The starting design is an antibody Fv modelled against a bacterial PepSY domain-containing protein. It sits across the target's strands, with the heavy-chain CDR-H3 lying on the sheet and the light-chain CDR-L1 reaching toward a helix.

Target: MKQLVIGLALLGVASSAYAKKDCTNEPKEKWMQEAEFKKKVEAEGYKITKFKQPGTCYEIYGTNKDGKKVEIYFNPVDGSIVKEK

Starting design: VH: QVQLVQSGAEVKKPGSSVKVSCKASGYTFTDGKIEWVRQAPGQGLEWMGIISLRSGSTDYNQRFKGRVTITADESTSTAYMELSSLRSEDTAVYYCARMDYNYGYTIALWGQGTLVTVSS VL: DIVMTQTPLSLSVTPGQPASISCRSSQSLTDGFGQKRLHWYLQKPGQSPQLLIYEVSNRASGVPDRFSGSGSGTDFTLKISRVEAEDVGVYYCMQDLGDHDTFGQGTKLEIK

Backbone model:
Amino acid sequence: MKQLVIGLALLGVASSAYAKKDCTNEPKEKWMQEAEFKKKVEAEGYKITKFKQPGTCYEIYGTNKDGKKVEIYFNPVDGSIVKEK
Amino acid sequence: QVQLVQSGAEVKKPGSSVKVSCKASGYTFTDGKIEWVRQAPGQGLEWMGIISLRSGSTDYNQRFKGRVTITADESTSTAYMELSSLRSEDTAVYYCARMDYNYGYTIALWGQGTLVTVSS
Amino acid sequence: DIVMTQTPLSLSVTPGQPASISCRSSQSLTDGFGQKRLHWYLQKPGQSPQLLIYEVSNRASGVPDRFSGSGSGTDFTLKISRVEAEDVGVYYCMQDLGDHDTFGQGTKLEIK
């Protein structure tokens, strides 16, 4: 789509794209599959209510093993926590 | 139980800025995010951006990035949306809205809306 | 952005009759977690939008059971089994799977 390319080519694509490597620089081919990631975090005691893929992160909204509400950004390659909100 | 109460209507000239407030009341301003959605007269709903209330992290609809700044003040339980370089096309009702955990973190709680009229 | 397309854009219904509103998304709203991130809102005249249905088929608190939602993949439907005068307004579908939330254009429901 020409408009999408223009939006991407706002010449600030590099700065915006570089600002969006929040969790990993690895290409998606190296990321855990979503089902695998889900299984991993559920085994760690999380209950997932909402899942999103912002930038280069996996993000969950849900509860931890203590029942507290959490919003957490994970590295999709290895499932490590990058930031907890 | 939580209410989102927005600031009153505003009339602005082209080229100026407007800052709309959205105060949570009914209990402590806590976890979650506040989203901003606008509606031009006779038109549909347009998502503008979002802020995390705890961390201050924001994300914006690219159509507004550069003109929209969303902030929050946890101590007053208030989120703000500032739109700069106003044009007549920015005449709209501006809503804040909040995710609700009990509805799968779908936006469910909406402010009453703030009419911003941009005219010369 | 995920484009949400509603049909019809307007409908006029005799009270007591059913109504059906279609919403189509430009990509599947089901992810690898099995989530169905499609929601319905009603904006009554002069009011803020209110949540009717979340995650395709779940009614929000206080929403009468004459409202129901269904669908999967890219095709979703909101049905009202018996339209009442209080149901007038504009209905929006919305997705929050993508980076940005996006809404359908709206379907205006009027009483004939």

All structures here, and the effects of all replacements, come from computed predictions rather than measurements. Numbering runs sequentially along each chain, not by an antibody scheme.

Heavy-chain Y105 and M99 rest against target Y61, and heavy-chain K33 forms a salt bridge with target E71. Light-chain F33 lies between helix and sheet, while light-chain D96 pairs with target K50.

Trial 1 combines heavy-chain Y105S with light-chain F33Q and Q35W. The tyrosine lies against target T49, K50 and Y61, the phenylalanine against target E34, K38, I48 and F51, and the original glutamine against target K50 and F51. The calculation strongly disfavors the variant. It cannot be placed reliably on the target, plausibly because two well-packed aromatic rings go at once, though the three effects cannot be separated.

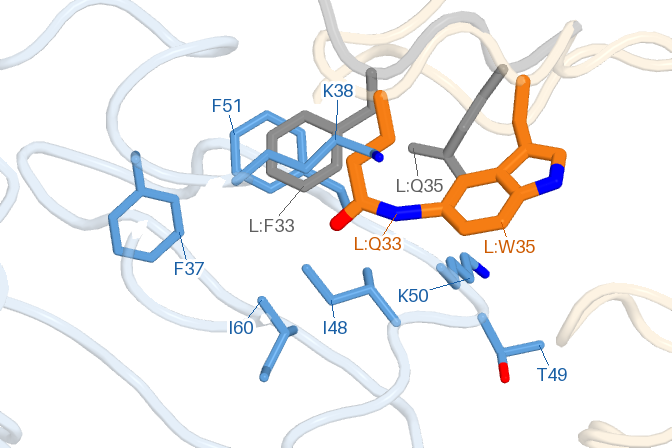
Light-chain F33Q and Q35W, overlaid on the earlier pose near target K38, I48 and F51, with old side chains gray, new ones orange and target residues blue. Dashes in these pictures mark polar contacts in a single prediction; a bond that most other predictions lack is treated as absent in the text.

Trial 2 makes heavy-chain Y101R and Y105F. The first tyrosine touches target T49, T63 and K69, and the second covers target T49, K50 and Y61. This is a much poorer predicted binder, with no dependable pose. Arginine beside target K69 may be repelled, and the missing hydroxyl at position 105 may also matter.

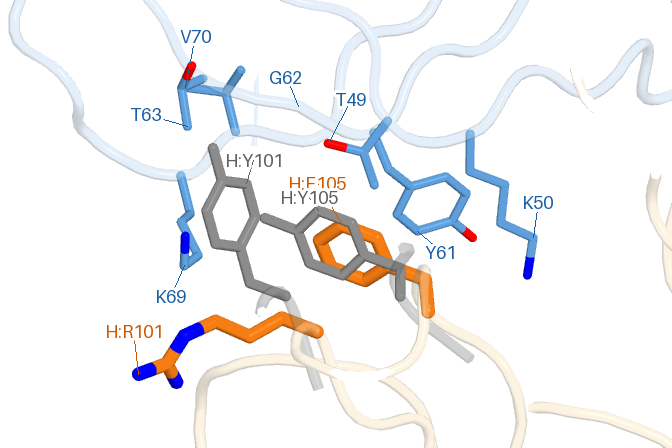
Heavy-chain Y101R and Y105F near target T49, K50, Y61 and K69.

Trial 3 brings together heavy-chain S57D and Y101W and light-chain D31N. The serine grazes target K83 and K85, the tyrosine meets target T49, T63 and K69, and light-chain D31 sits near the like-charged target E34. The set is expected to hurt badly. No trustworthy pose emerges to explain why, although tryptophan may be too bulky for the tyrosine's place.

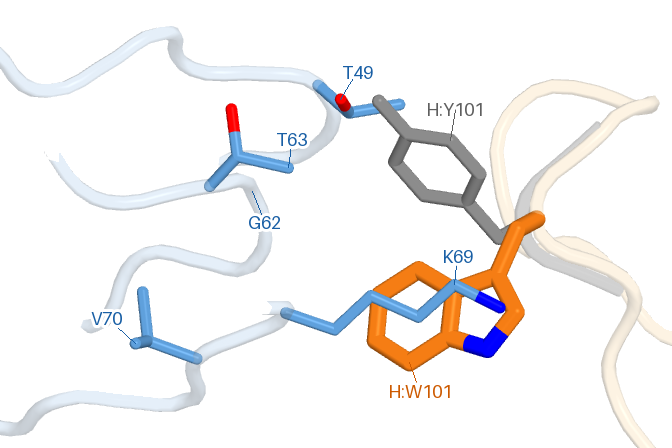
Heavy-chain Y101W, overlaid on the earlier pose beside target T49, T63 and K69.

Trial 4 is heavy-chain S52Q alone, at a serine with no consistent target contact. It is strongly disfavored, and the Fv's placement becomes uncertain. Lost contacts cannot account for this, but the position may have room only for a small side chain.

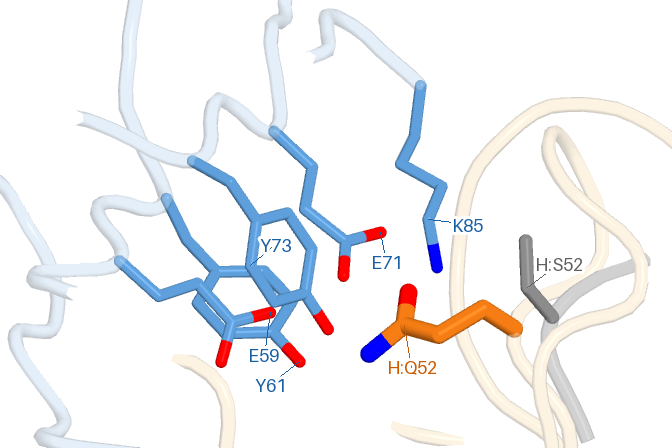
Heavy-chain S52Q, overlaid on the earlier pose near target E71, Y73 and K85.

Trial 5 pairs heavy-chain S57D and D59E. The serine lightly brushes target K83 and K85, and the original aspartate has no regular partner. The result is a better predicted binder and becomes the running best. The pose shifts: heavy-chain D57 forms salt bridges with target K21 and K83, heavy-chain E59 just reaches target K21 and P54, and heavy-chain Q62 meets target Y18. An acid among lysines is the likeliest reason, though neither replacement is tested alone. S57D also appears in trial 3, suggesting that its companions there caused the trouble.

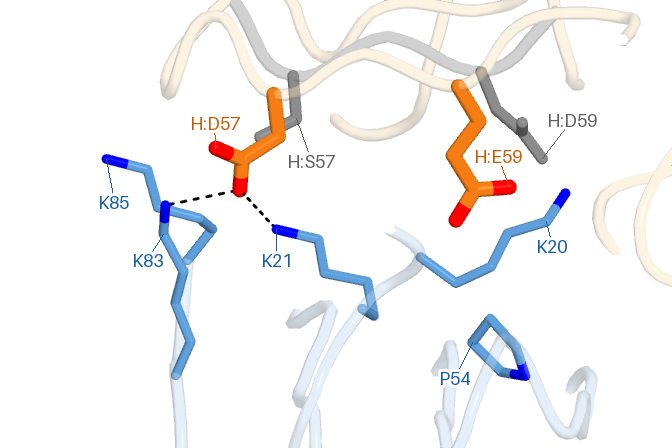
Heavy-chain S57D and D59E with target K21, P54, K83 and K85.

Trial 6 makes heavy-chain S55W and Y105G and light-chain D99G. The serine contacts target K85, the tyrosine covers target T49, K50 and Y61, and the aspartate skims target K20 and the Q53 to G55 loop. Predicted binding is far poorer. In a shifted pose, the tryptophan spreads over target E71, Y73 and K83 to K85, but heavy-chain K33 loses its salt bridge to target E71. Heavy-chain G105 keeps only a backbone hydrogen bond to target K50, and light-chain G99 has no lasting contact. The new packing apparently cannot offset these losses.

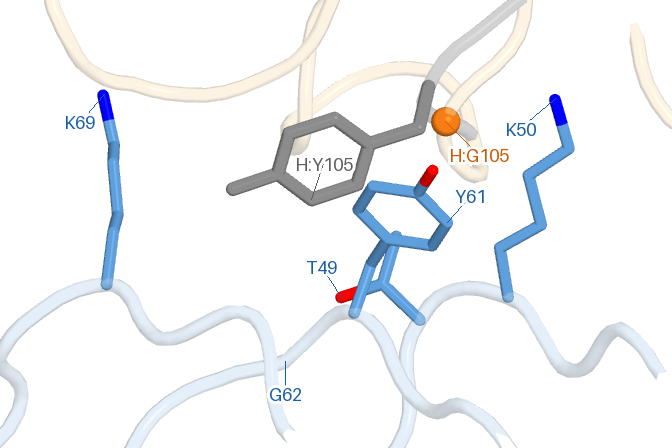
Heavy-chain Y105G beside target T49, K50 and Y61.

Trial 7 tests heavy-chain S55D, at the same serine against target K85. The calculation favors it, and it joins the running best. The aspartate forms a salt bridge with target K83, so this lysine-rich edge seems to welcome more negative charge from CDR-H2.

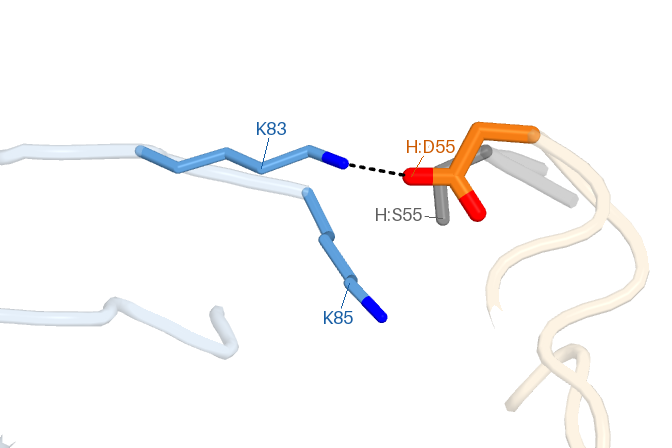
Heavy-chain S55D with target K83 and K85.

Trial 8 is heavy-chain Y105P. Besides covering target T49, K50 and Y61, the tyrosine makes a backbone hydrogen bond to K50. The replacement is expected to hurt greatly. Proline still touches target K50 and Y61, but that bond disappears, as does the one from light-chain Q35 to target F51, while heavy-chain G104 gains one to target T49. Proline lacks both a backbone NH and an aromatic ring, and either loss could contribute.

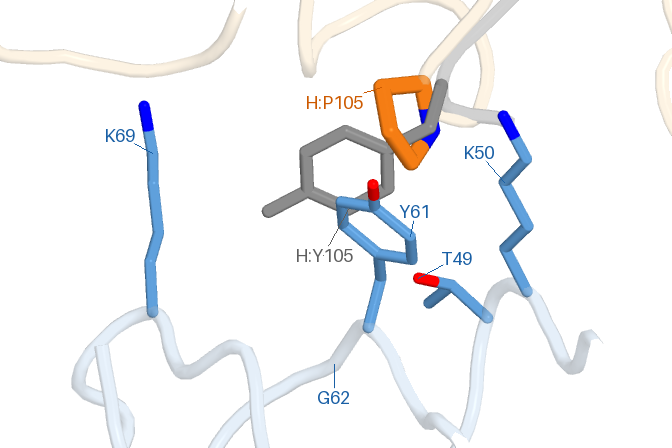
Heavy-chain Y105P against target T49, K50 and Y61.

Trial 9 combines heavy-chain M99E and light-chain Q35K. The methionine leans on target Y61, and the glutamine touches target F51 and bonds to its backbone. The pair is disfavored. The glutamate gains a salt bridge to target K50, the lysine only grazes target T49, and light-chain G32 and F33 let go of target E34. One new charge pair probably does not repay the lost packing and hydrogen bonds.

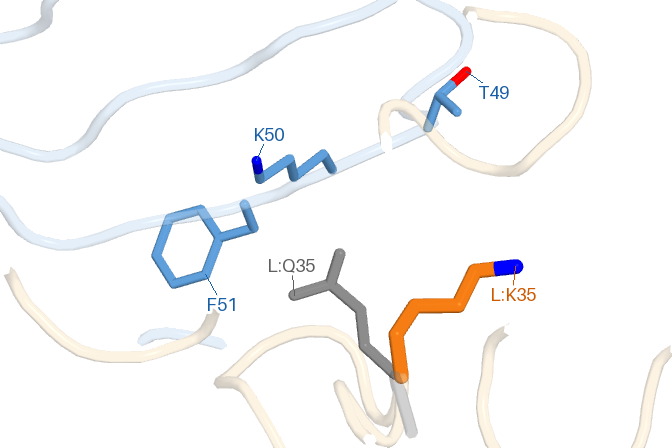
Light-chain Q35K near target T49, K50 and F51.

Trial 10 makes heavy-chain Y101N and light-chain F33W and D99R. In the running best, the tyrosine rests on target K69, the phenylalanine nestles among target E34, F37, K38, I48 and F51, and the aspartate pairs with target K20. The variant is a poorer predicted binder. The tryptophan lies on target K38, E42 and I48, leaving F37 and F51, perhaps because it is too large for the original niche. The asparagine hardly reaches target K69, and the bridge to target K20 is gone, although light-chain D101 gains one to target K52.

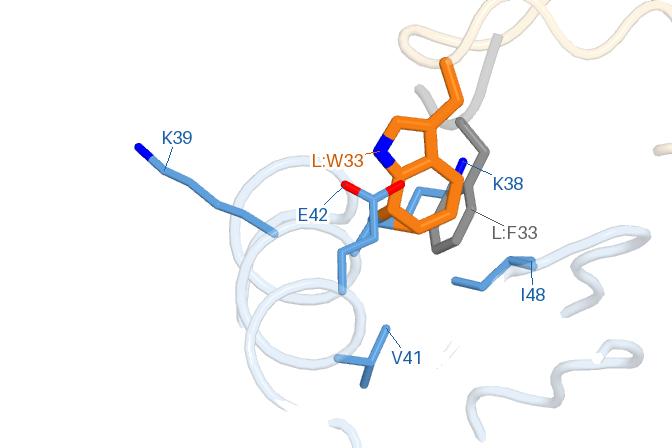
Light-chain F33W near target K38, E42 and I48, with the old binder overlaid on the new pose.

Trial 11 joins heavy-chain G104T to light-chain D31K and D96E. The glycine skims target T49 and K50, and light-chain D31 skims target E34 and F51. Light-chain D96 holds a salt bridge to target K50 and a backbone hydrogen bond to target K52. Together these replacements are expected to hurt. The threonine settles against target T49, the lysine makes only faint contact with target E34, and the glutamate keeps the salt bridge but loses the backbone bond. Light-chain R37 also moves from target K50 to F51, so the longer acid may disturb the local fit.

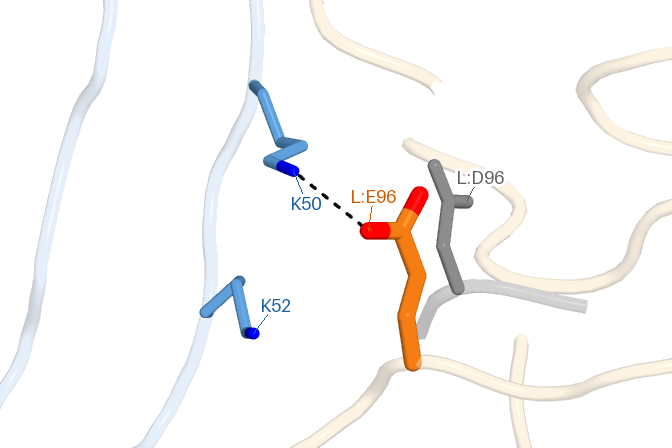
Light-chain D96E with target K50 and K52.

Trial 12 makes light-chain G32K and L97R. The glycine's backbone bonds to target E34, and the leucine lightly touches target F51 and K52. The calculation heavily disfavors the pair and finds no reliable placement. Long, positive side chains may crowd this region or be repelled by nearby target lysines.

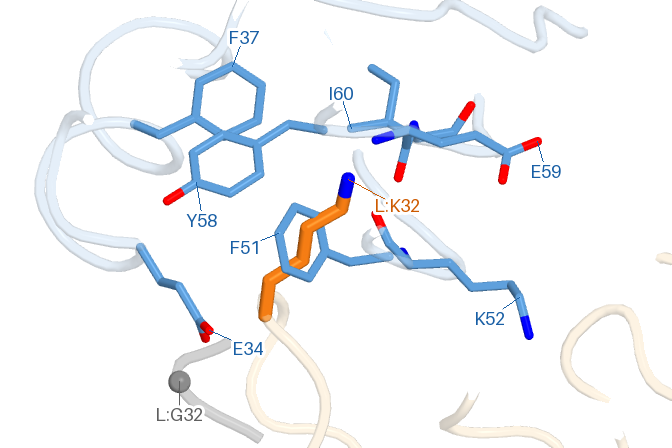
Light-chain G32K, overlaid on the earlier pose near target E34, F37, F51 and K52.

Trial 13 makes heavy-chain R54S, E59D and G104A, the second restoring the starting residue. Neither the arginine nor the glutamate has a stable target contact, and the glycine just brushes target T49 and K50. This is a better predicted binder, and all three pass into the running best. The serine grazes target K85, while contacts at the other two positions are unchanged. Elsewhere, light-chain D31 meets target F51, light-chain F33 trades target E34 for V41, and light-chain Q35 moves its hydrogen bond from the backbone of target F51 to that of I48. These contacts offer no clear explanation, though removing a positive charge near target K85 may help.

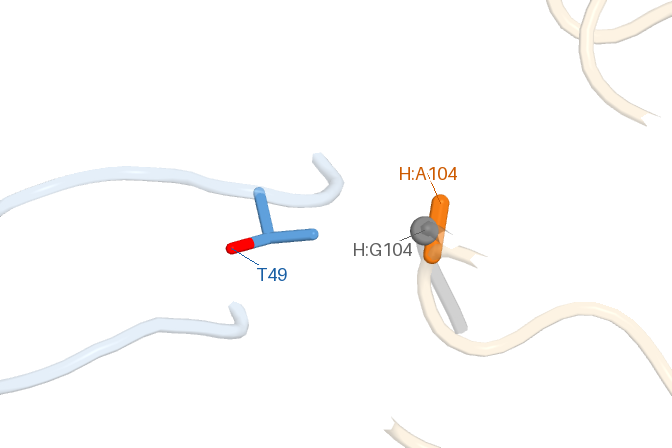
Heavy-chain G104A beside target T49.

Trial 14 pairs heavy-chain Y101D with light-chain R37D. The tyrosine lies on target K69, and the arginine lies along target K50 despite their like charges. The variant is a far poorer predicted binder. Heavy-chain D101 forms a salt bridge with target K69, but light-chain D37 merely grazes target F51, and the hydrogen bonds from heavy-chain Y105 and light-chain Q35 are lost. The larger residues probably supply packing that short acids cannot.

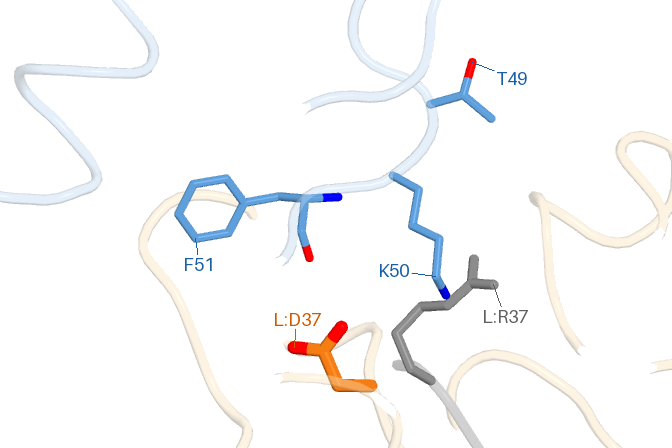
Light-chain R37D near target T49, K50 and F51.

Trial 15 makes heavy-chain K33F, S52E and A104W. The lysine forms salt bridges with target E59 and E71 and hydrogen bonds with target Y61 and Y73. The serine now touches target K85, and the alanine skims target T49 and K50. The set is strongly disfavored and has no credible pose. Phenylalanine cannot sustain the lysine's polar network, and a longer residue at position 52 may again be a poor fit, as in trial 4.

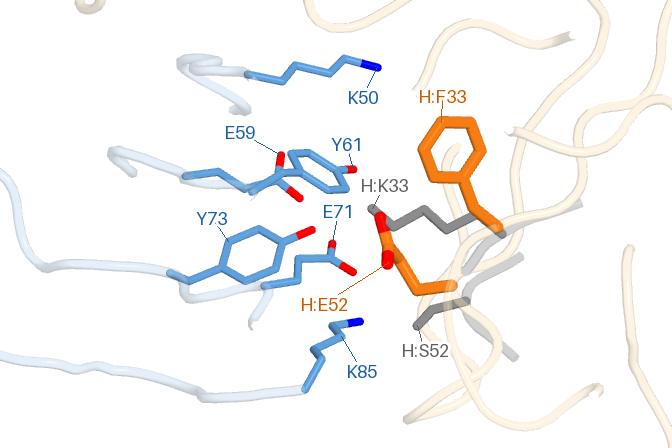
Heavy-chain K33F and S52E, overlaid on the earlier pose near target E59, Y61, E71, Y73 and K85.

The best design overall is that of trial 13, which differs from the start by heavy-chain R54S, S55D, S57D and G104A. It is a far better predicted binder than the start, and its interface is modelled with moderate confidence.

Final design: VH: QVQLVQSGAEVKKPGSSVKVSCKASGYTFTDGKIEWVRQAPGQGLEWMGIISLSDGDTDYNQRFKGRVTITADESTSTAYMELSSLRSEDTAVYYCARMDYNYAYTIALWGQGTLVTVSS VL: DIVMTQTPLSLSVTPGQPASISCRSSQSLTDGFGQKRLHWYLQKPGQSPQLLIYEVSNRASGVPDRFSGSGSGTDFTLKISRVEAEDVGVYYCMQDLGDHDTFGQGTKLEIK

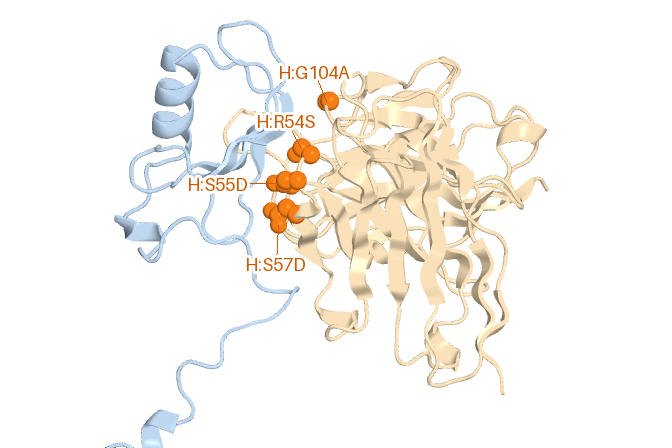
The whole final complex, with the target pale blue, the binder pale orange and side chains that differ from the start as orange spheres.

Against this target, the predictions favor an acidic CDR-H2, with aspartates at heavy-chain 55 and 57 facing target K21, K83 and K85. They favor keeping heavy-chain S52 small and heavy-chain Y105 on the sheet, with its backbone bond to target K50.

Other preferences rest on combined replacements and are less certain. In the heavy chain, these are K33 against target E59 and E71, M99 on target Y61, Y101 on target K69, and small residues at 54 and 104. In the light chain, they are G32 and F33 at the helix, Q35 bonding to target backbone, R37 and D96 around target K50, and D99 beside target K20.

The predictions weigh against stripping aromatic rings from the interface, enlarging residues in tight places, and giving up established packing for a salt bridge. Added negative charge is favored at the lysine-rich edge, where the aspartates replace only serines.